Side-chain substitutions in a nanobody against HypC

The target was the hydrogenase assembly protein HypC: MCLAMPMKIKTIDGKTASCDAGGLTQSVRIDFIEDALPGDYVMVHAGFAIEKMSEKEAKENLELLEEIQNAL

The starting nanobody, numbered sequentially and not by an antibody scheme, was: EVQLVESGGGLVQPGGSLTLSCAASGFTISGYLMAWYRQAPGKKRELVAGIFPEGFTFYMDSVKGRFTISRDNAKNSVYLQMNSLRAEDTAVYYCATVLAGEDVPYLDPNGDMLWGQGTLVTVSS

Predicted complex (target, then binder):
């Protein structure tokens, strides 16, 4: 669990959200995110959303992660 | 009995520094996500910083670069180093454990968070 990963919120149920990244869906705790809504992007670490982010920031982070993965 | 006890609060001038400590008893913090929250008068309690069991940290934007959260599992303690303090940092600071995760039991019978009683930080010009 070395990196945080951008994900998009699909649905929300209480303190938990179903989030998506590249077709993969994960259950994510959103306790730290104020006013979370479906469609928001969040940075996820170890099953927790730790920061809300803009779509632009999420796209840039996903491109960077893809570049790192391709270089390995 | 399971508890978190904060200490280190006090009166400090703007631009000053303060180190808060949180000692846990009745459980071992090593498997828990630990966090600091704060509550200023008339405001909702808000997250300040968190630290995962493996050491990954995160911060609210307004404290990034000024505050550092750390943990010492051997001392069963969590710390918050606060530098370049501002008047808006005045609050009661709470240590919390956040969530019984997948294989981590709940510690608070009324919810998924255990809270300390808080320590007051006053930043006065």
């Amino acid at each position: 669990m070395c990196l945080a990963m951008p994900m998009k919120i699909k649905t929300i149920d209480g303190k938990t959200a179903s989030c998506d990244a590249g077709g993969l869906t994960q259950s994510v705790r959103i306790d730290f995110i104020e006013d979370a809504l479906p469609g928001d992007y969040v940075m996820v670490h170890a099953g927790f959303a730790i920061e809300k982010m803009s779509e632009k920031e999420a796209k840039e982070n996903l491109e960077l992660l893809e570049e790192i993965q391709n270089a390995l | 009995e399971v508890q978190l006890v904060e200490s280190g609060g006090g009166l400090v001038q703007p631009g000053g520094s303060l180190t808060l400590s949180c000692a846990a008893s009745g459980f071992t913090i090593s498997g828990y996500l630990m966090a600091w929250y704060r509550q200023a008068p008339g405001k909702k309690r808000e997250l300040v910083a968190g630290i995962f069991p493996e050491g990954f940290t995160f911060y609210m934007d307004s404290v990034k670069g000024r505050f550092t959260i750390s943990r010492d599992n051997a001392k069963n303690s969590v710390y918050l180093q606060m530098n370049s303090l501002r008047a808006e940092d005045t609050a009661v600071y709470y240590c919390a454990t956040v969530l019984a995760g997948e294989d981590v039991p709940y510690l608070d019978p009324n919810g998924d968070m255990l809270w300390g009683q808080g320590t007051l930080v006053t930043v006065s010009s």

All structures and effects on binding were computed rather than measured, with each outcome reflecting how a structure prediction model judged the interface.

The first candidate, F58Y in CDR2, came out behind the starting design, the initial baseline, in the prediction. F58 had rested against target F32 and I50, whereas tyrosine kept only I50. Binder K64 and D112 also lost salt bridges to target E51 and R29, respectively, though the binder's G111 backbone gained a hydrogen bond to R29. The added hydroxyl may have suited this nonpolar patch poorly.

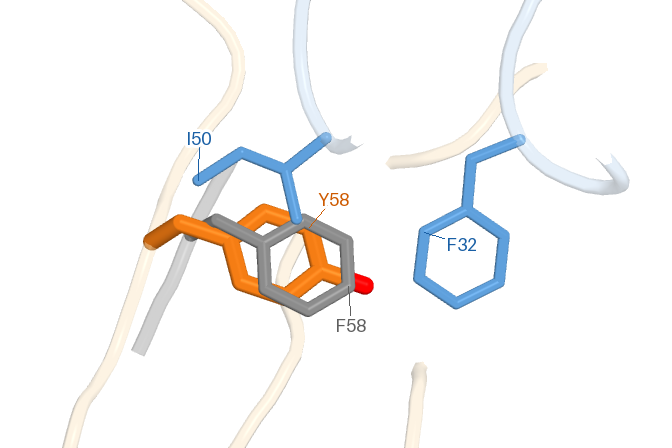
F58Y beside target F32 and I50, with the old side chain gray, the new one orange and target residues blue. The close-ups each come from a single predicted structure, whose polar contacts are dashed; only those that persist from model to model count as bonds in the text.

E54D+V98I+L99G, spanning CDR2 and CDR3, left predicted affinity about the same, and the baseline stayed. The shorter aspartate preserved the hydrogen bond to target H45. Isoleucine added target D31 to valine's contacts with F32 and F48, while glycine gave up leucine's glancing contact with target R29 and F48. Binder D112 lost its salt bridge to R29 but also its proximity to the like-charged D31, so small gains and losses may have cancelled.

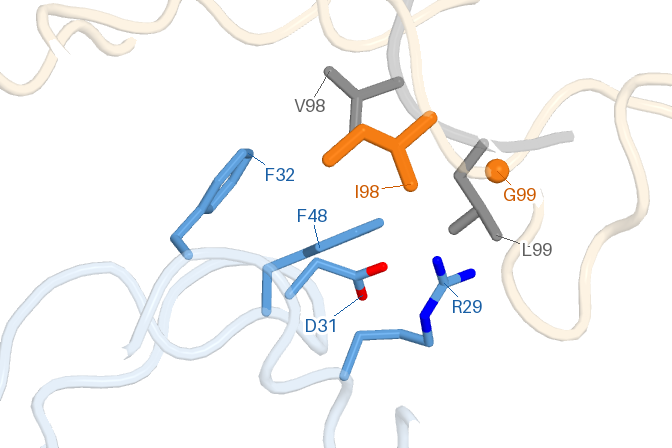
V98I and L99G with target R29, D31, F32 and F48.

F52L in CDR2 was predicted to destabilize the complex greatly. F52 had packed against target H45, A46, F48 and I50, and the leucine variant could not be placed reliably. Leucine is also hydrophobic, so the broad, flat ring was probably what mattered.

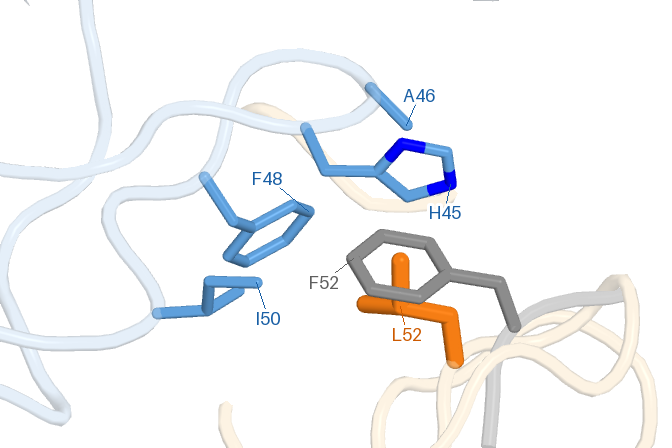
F52L with target H45, A46, F48 and I50.

With E54R in CDR2, predicted affinity decreased sharply. Glutamate had formed a hydrogen bond with target H45, and no dependable arrangement emerged for arginine. Since aspartate had kept that bond, the site plausibly preferred a hydrogen-bond acceptor to a long, positively charged donor.

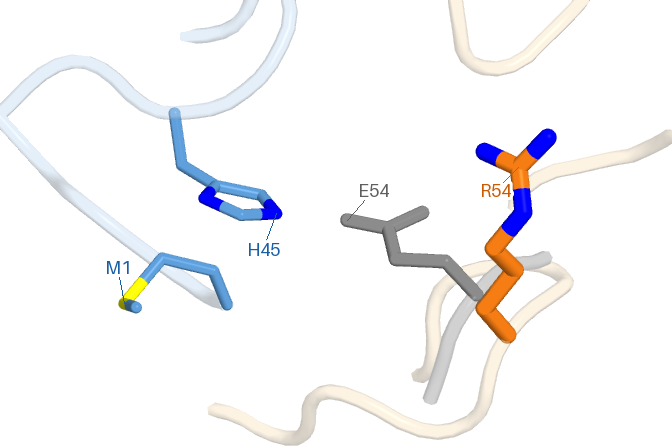
E54R with target M1 and H45.

F56I, also in CDR2, was computed to be unfavorable. The phenylalanine had lain against target H45 and I50, but the new contacts were uncertain. A shorter, branched side chain may have covered that surface less well.

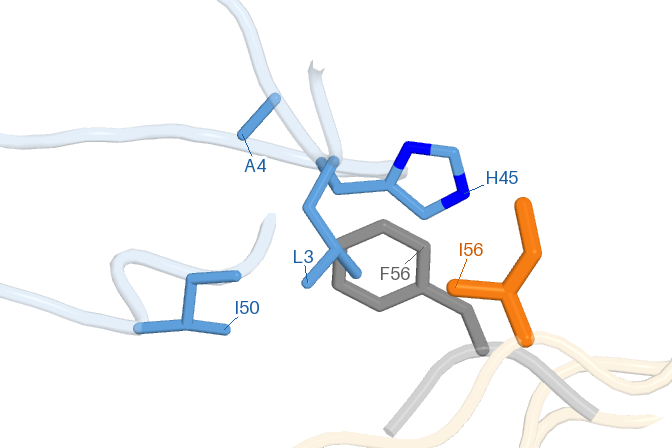
F56I with target L3, A4, H45 and I50.

F52V came out far behind in the prediction. The model did not settle on a binding geometry, but valine was presumably too small to span target H45, A46, F48 and I50. As with leucine, nonpolar character alone seemed insufficient to replace the ring.

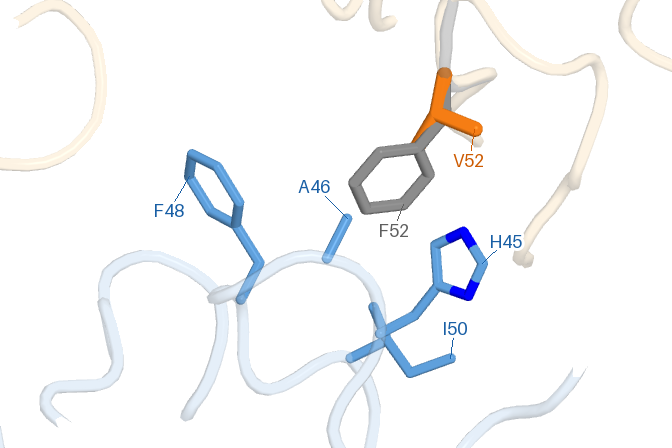
F52V laid onto the earlier design's pose, with target H45, A46, F48 and I50.

For E54N+F56N+F58W, the predicted effect was strongly negative. These substitutions removed the charge beside target H45, put a polar amide where a ring had met H45 and I50, and enlarged the ring beside target F32 and I50. Any of them could have disturbed CDR2, and the unreliable structure could not distinguish among them.

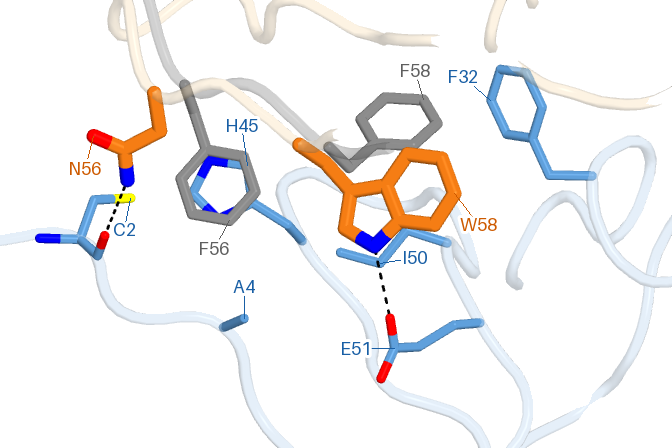
F56N and F58W with nearby target residues, including F32, H45 and I50.

F56G caused a large decrease in predicted affinity. Glycine left no side chain to cover target H45 and I50, and the binder's placement became uncertain. The penalty exceeded that of isoleucine, suggesting that nonpolar bulk partly replaced the ring, although glycine may also have loosened the loop.

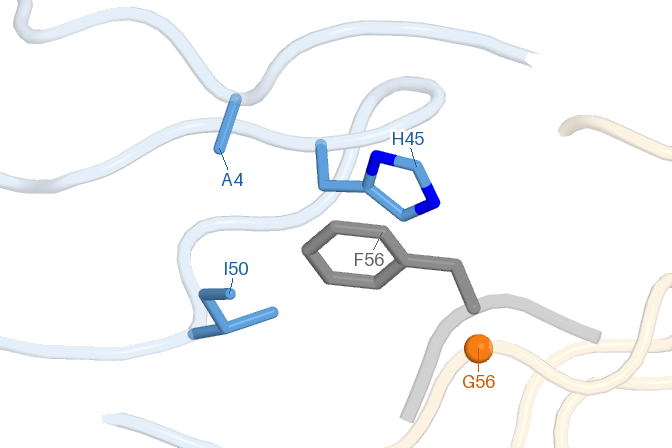
F56G with target A4, H45 and I50.

L33I+F56I+F58Y was predicted to destabilize the complex, so the starting design remained the baseline. L33, in CDR1, had contacted target F32 and F48, while the CDR2 rings had shared target I50. No trustworthy structure showed the new contacts. Both CDR2 substitutions had been unfavorable alone and could have accounted for the result.

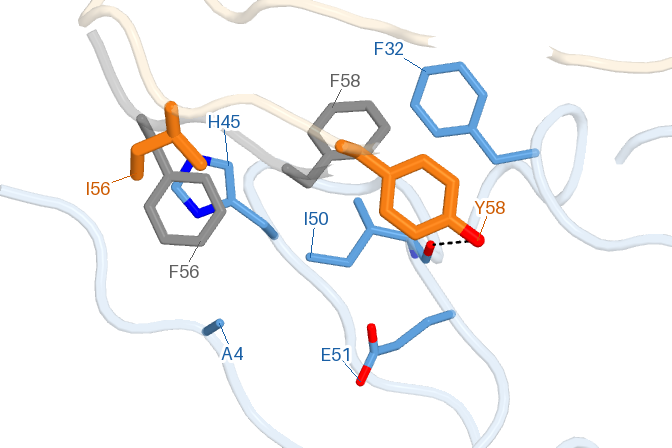
F56I and F58Y with target A4, F32, H45, I50 and E51.

L33I alone came out far ahead in the prediction and became the baseline. Like leucine, isoleucine sat against target F32 and F48. Elsewhere, binder V98 gained contact with target D31, and binder D112 no longer lay close to that like charge. Branching nearer the backbone may have fitted the aromatic patch better, though the unchanged partners at position 33 did not explain so large an effect. In the preceding combination, the CDR2 substitutions had apparently masked this benefit.

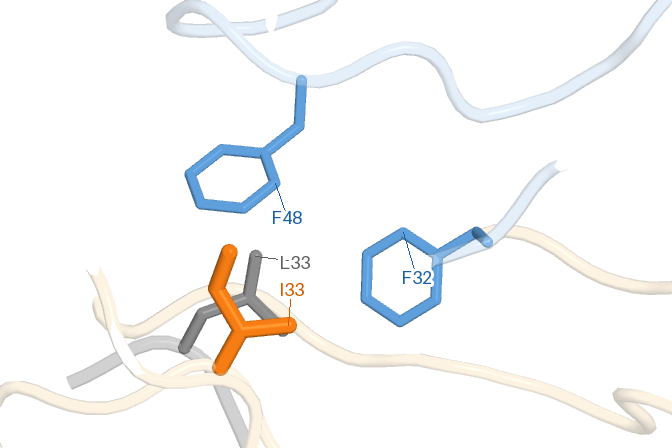
L33I with target F32 and F48.

Adding V98I+L99P+A100S in CDR3 increased predicted affinity, and all three joined L33I in the baseline. I98 kept valine's contact with target D31 but lost F32 and F48. Positions 99 and 100 went from grazing target R29 to grazing F48. Farther along the loop, binder Y106 gained a hydrogen bond to R29, and binder M113 came to rest against D31. Proline restricts the backbone and might have reshaped the loop, but no single substitution could be credited.

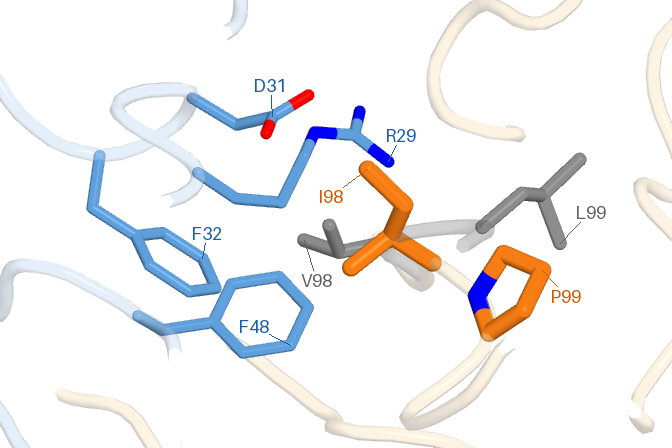
V98I and L99P with target R29, D31, F32 and F48.

The reversal I98V was computed to be roughly neutral and was not kept. Where isoleucine had packed against target D31, valine only brushed D31, F32 and F48. The preceding gain therefore probably owed more to P99, S100 or both.

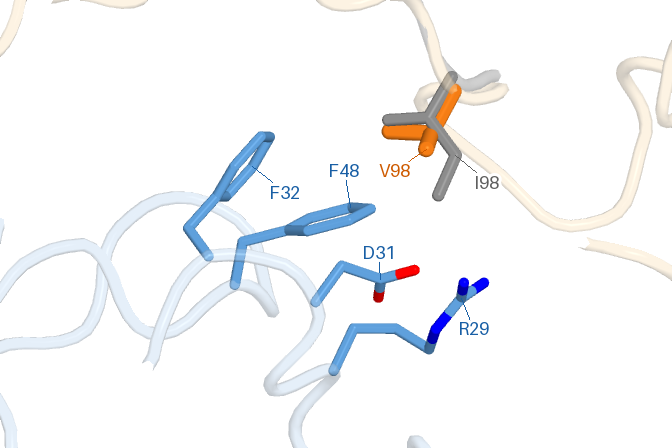
I98V with target R29, D31, F32 and F48.

I98T came out about level with the baseline in the prediction, so isoleucine stayed. Threonine exchanged the packing against target D31 for a hydrogen bond to target R29. This charged part of the surface seemed to accommodate a small polar side chain as readily as a nonpolar one.

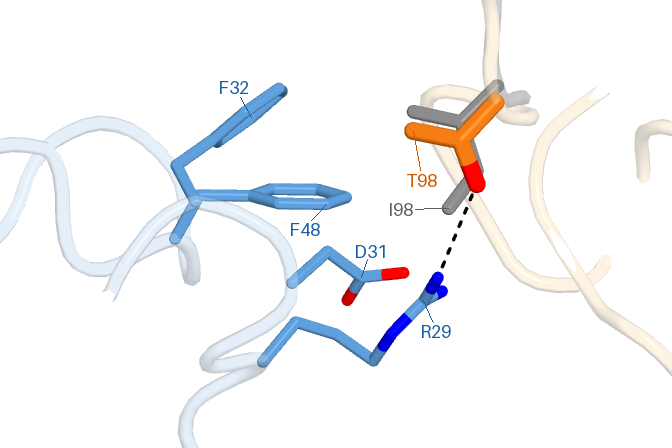
I98T with target R29, D31, F32 and F48.

F56Y+F58Y+S100N was computed to be highly unfavorable. Binder F56 had covered target H45 and I50, binder F58 had covered F32 and I50, and S100 had only skimmed target F48. The variant's contacts could not be assigned with confidence. Burying hydroxyls without partners is costly, and F58Y had already fallen behind alone, so the tyrosines were plausible causes, though S100N could not be excluded.

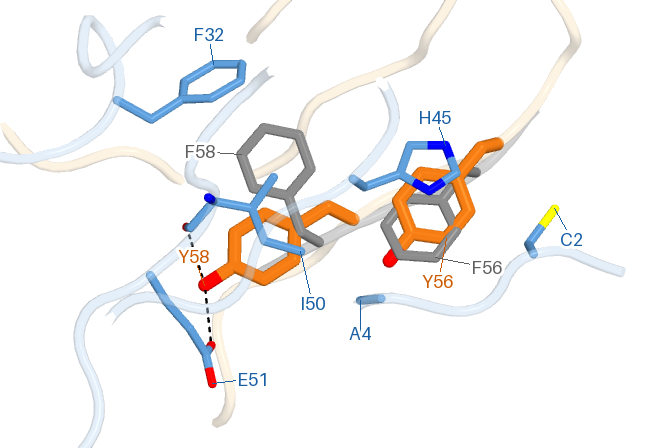
F56Y and F58Y with nearby target residues, including F32, H45 and I50.

I98P made little difference to predicted affinity, and the baseline was retained. Proline kept the contact with target D31 and added F32 and F48, while binder Y106 lost its hydrogen bond to target R29. The extra packing may have offset the lost bond.

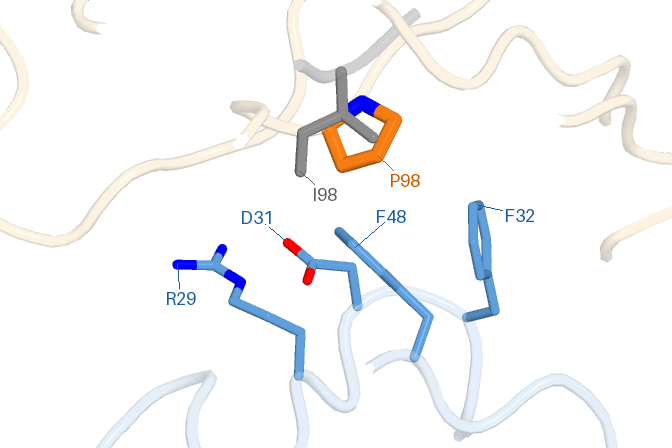
I98P with target R29, D31, F32 and F48.

The predicted effect of F56I+I98R+G111T was large and negative. In the baseline, F56 had met target H45 and I50, I98 had met target D31, and G111 in CDR3 had lightly touched target K15. The new complex was too uncertain to interpret. F56I alone had cost less on the starting design, so a bulky arginine or the loss of a flexible glycine may have added to the penalty.

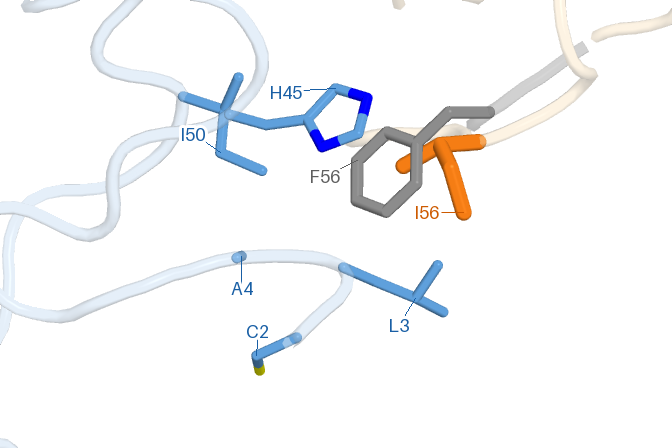
F56I with target C2, L3, A4, H45 and I50.

The best design overall carried L33I+V98I+L99P+A100S and came out far ahead of the start in the prediction, with an interface modelled at moderate confidence.

Its sequence was: EVQLVESGGGLVQPGGSLTLSCAASGFTISGYIMAWYRQAPGKKRELVAGIFPEGFTFYMDSVKGRFTISRDNAKNSVYLQMNSLRAEDTAVYYCATIPSGEDVPYLDPNGDMLWGQGTLVTVSS

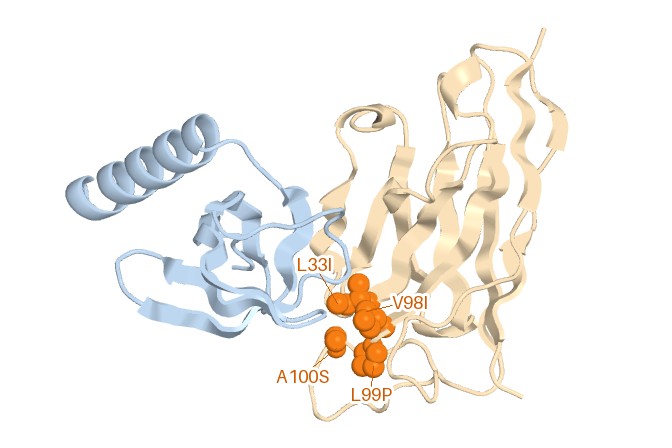
The whole final complex, with the target pale blue, the binder pale orange and side chains that differ from the start as orange spheres.

Taken together, the predictions favored close nonpolar packing over target F32, F48 and I50. On the binder, that meant isoleucine rather than leucine at 33 and phenylalanine at 52, 56 and 58, along with an acidic side chain at 54 to hydrogen-bond to target H45. Framework L47 also covered target F32, and binder K44, K64 and D112 formed salt bridges with target E34, E51 and K15, respectively, although these binder positions were never varied.

In CDR3, the predictions favored the loop containing P99 and S100, with Y106 reaching target R29 and M113 lying against target D31 and F32. Position 98 was tolerant, accepting isoleucine, valine, threonine or proline. The substitutions to avoid, by the same predictions, were those that removed the ring at 52 or 56, added a hydroxyl at 58, or placed arginine at 54.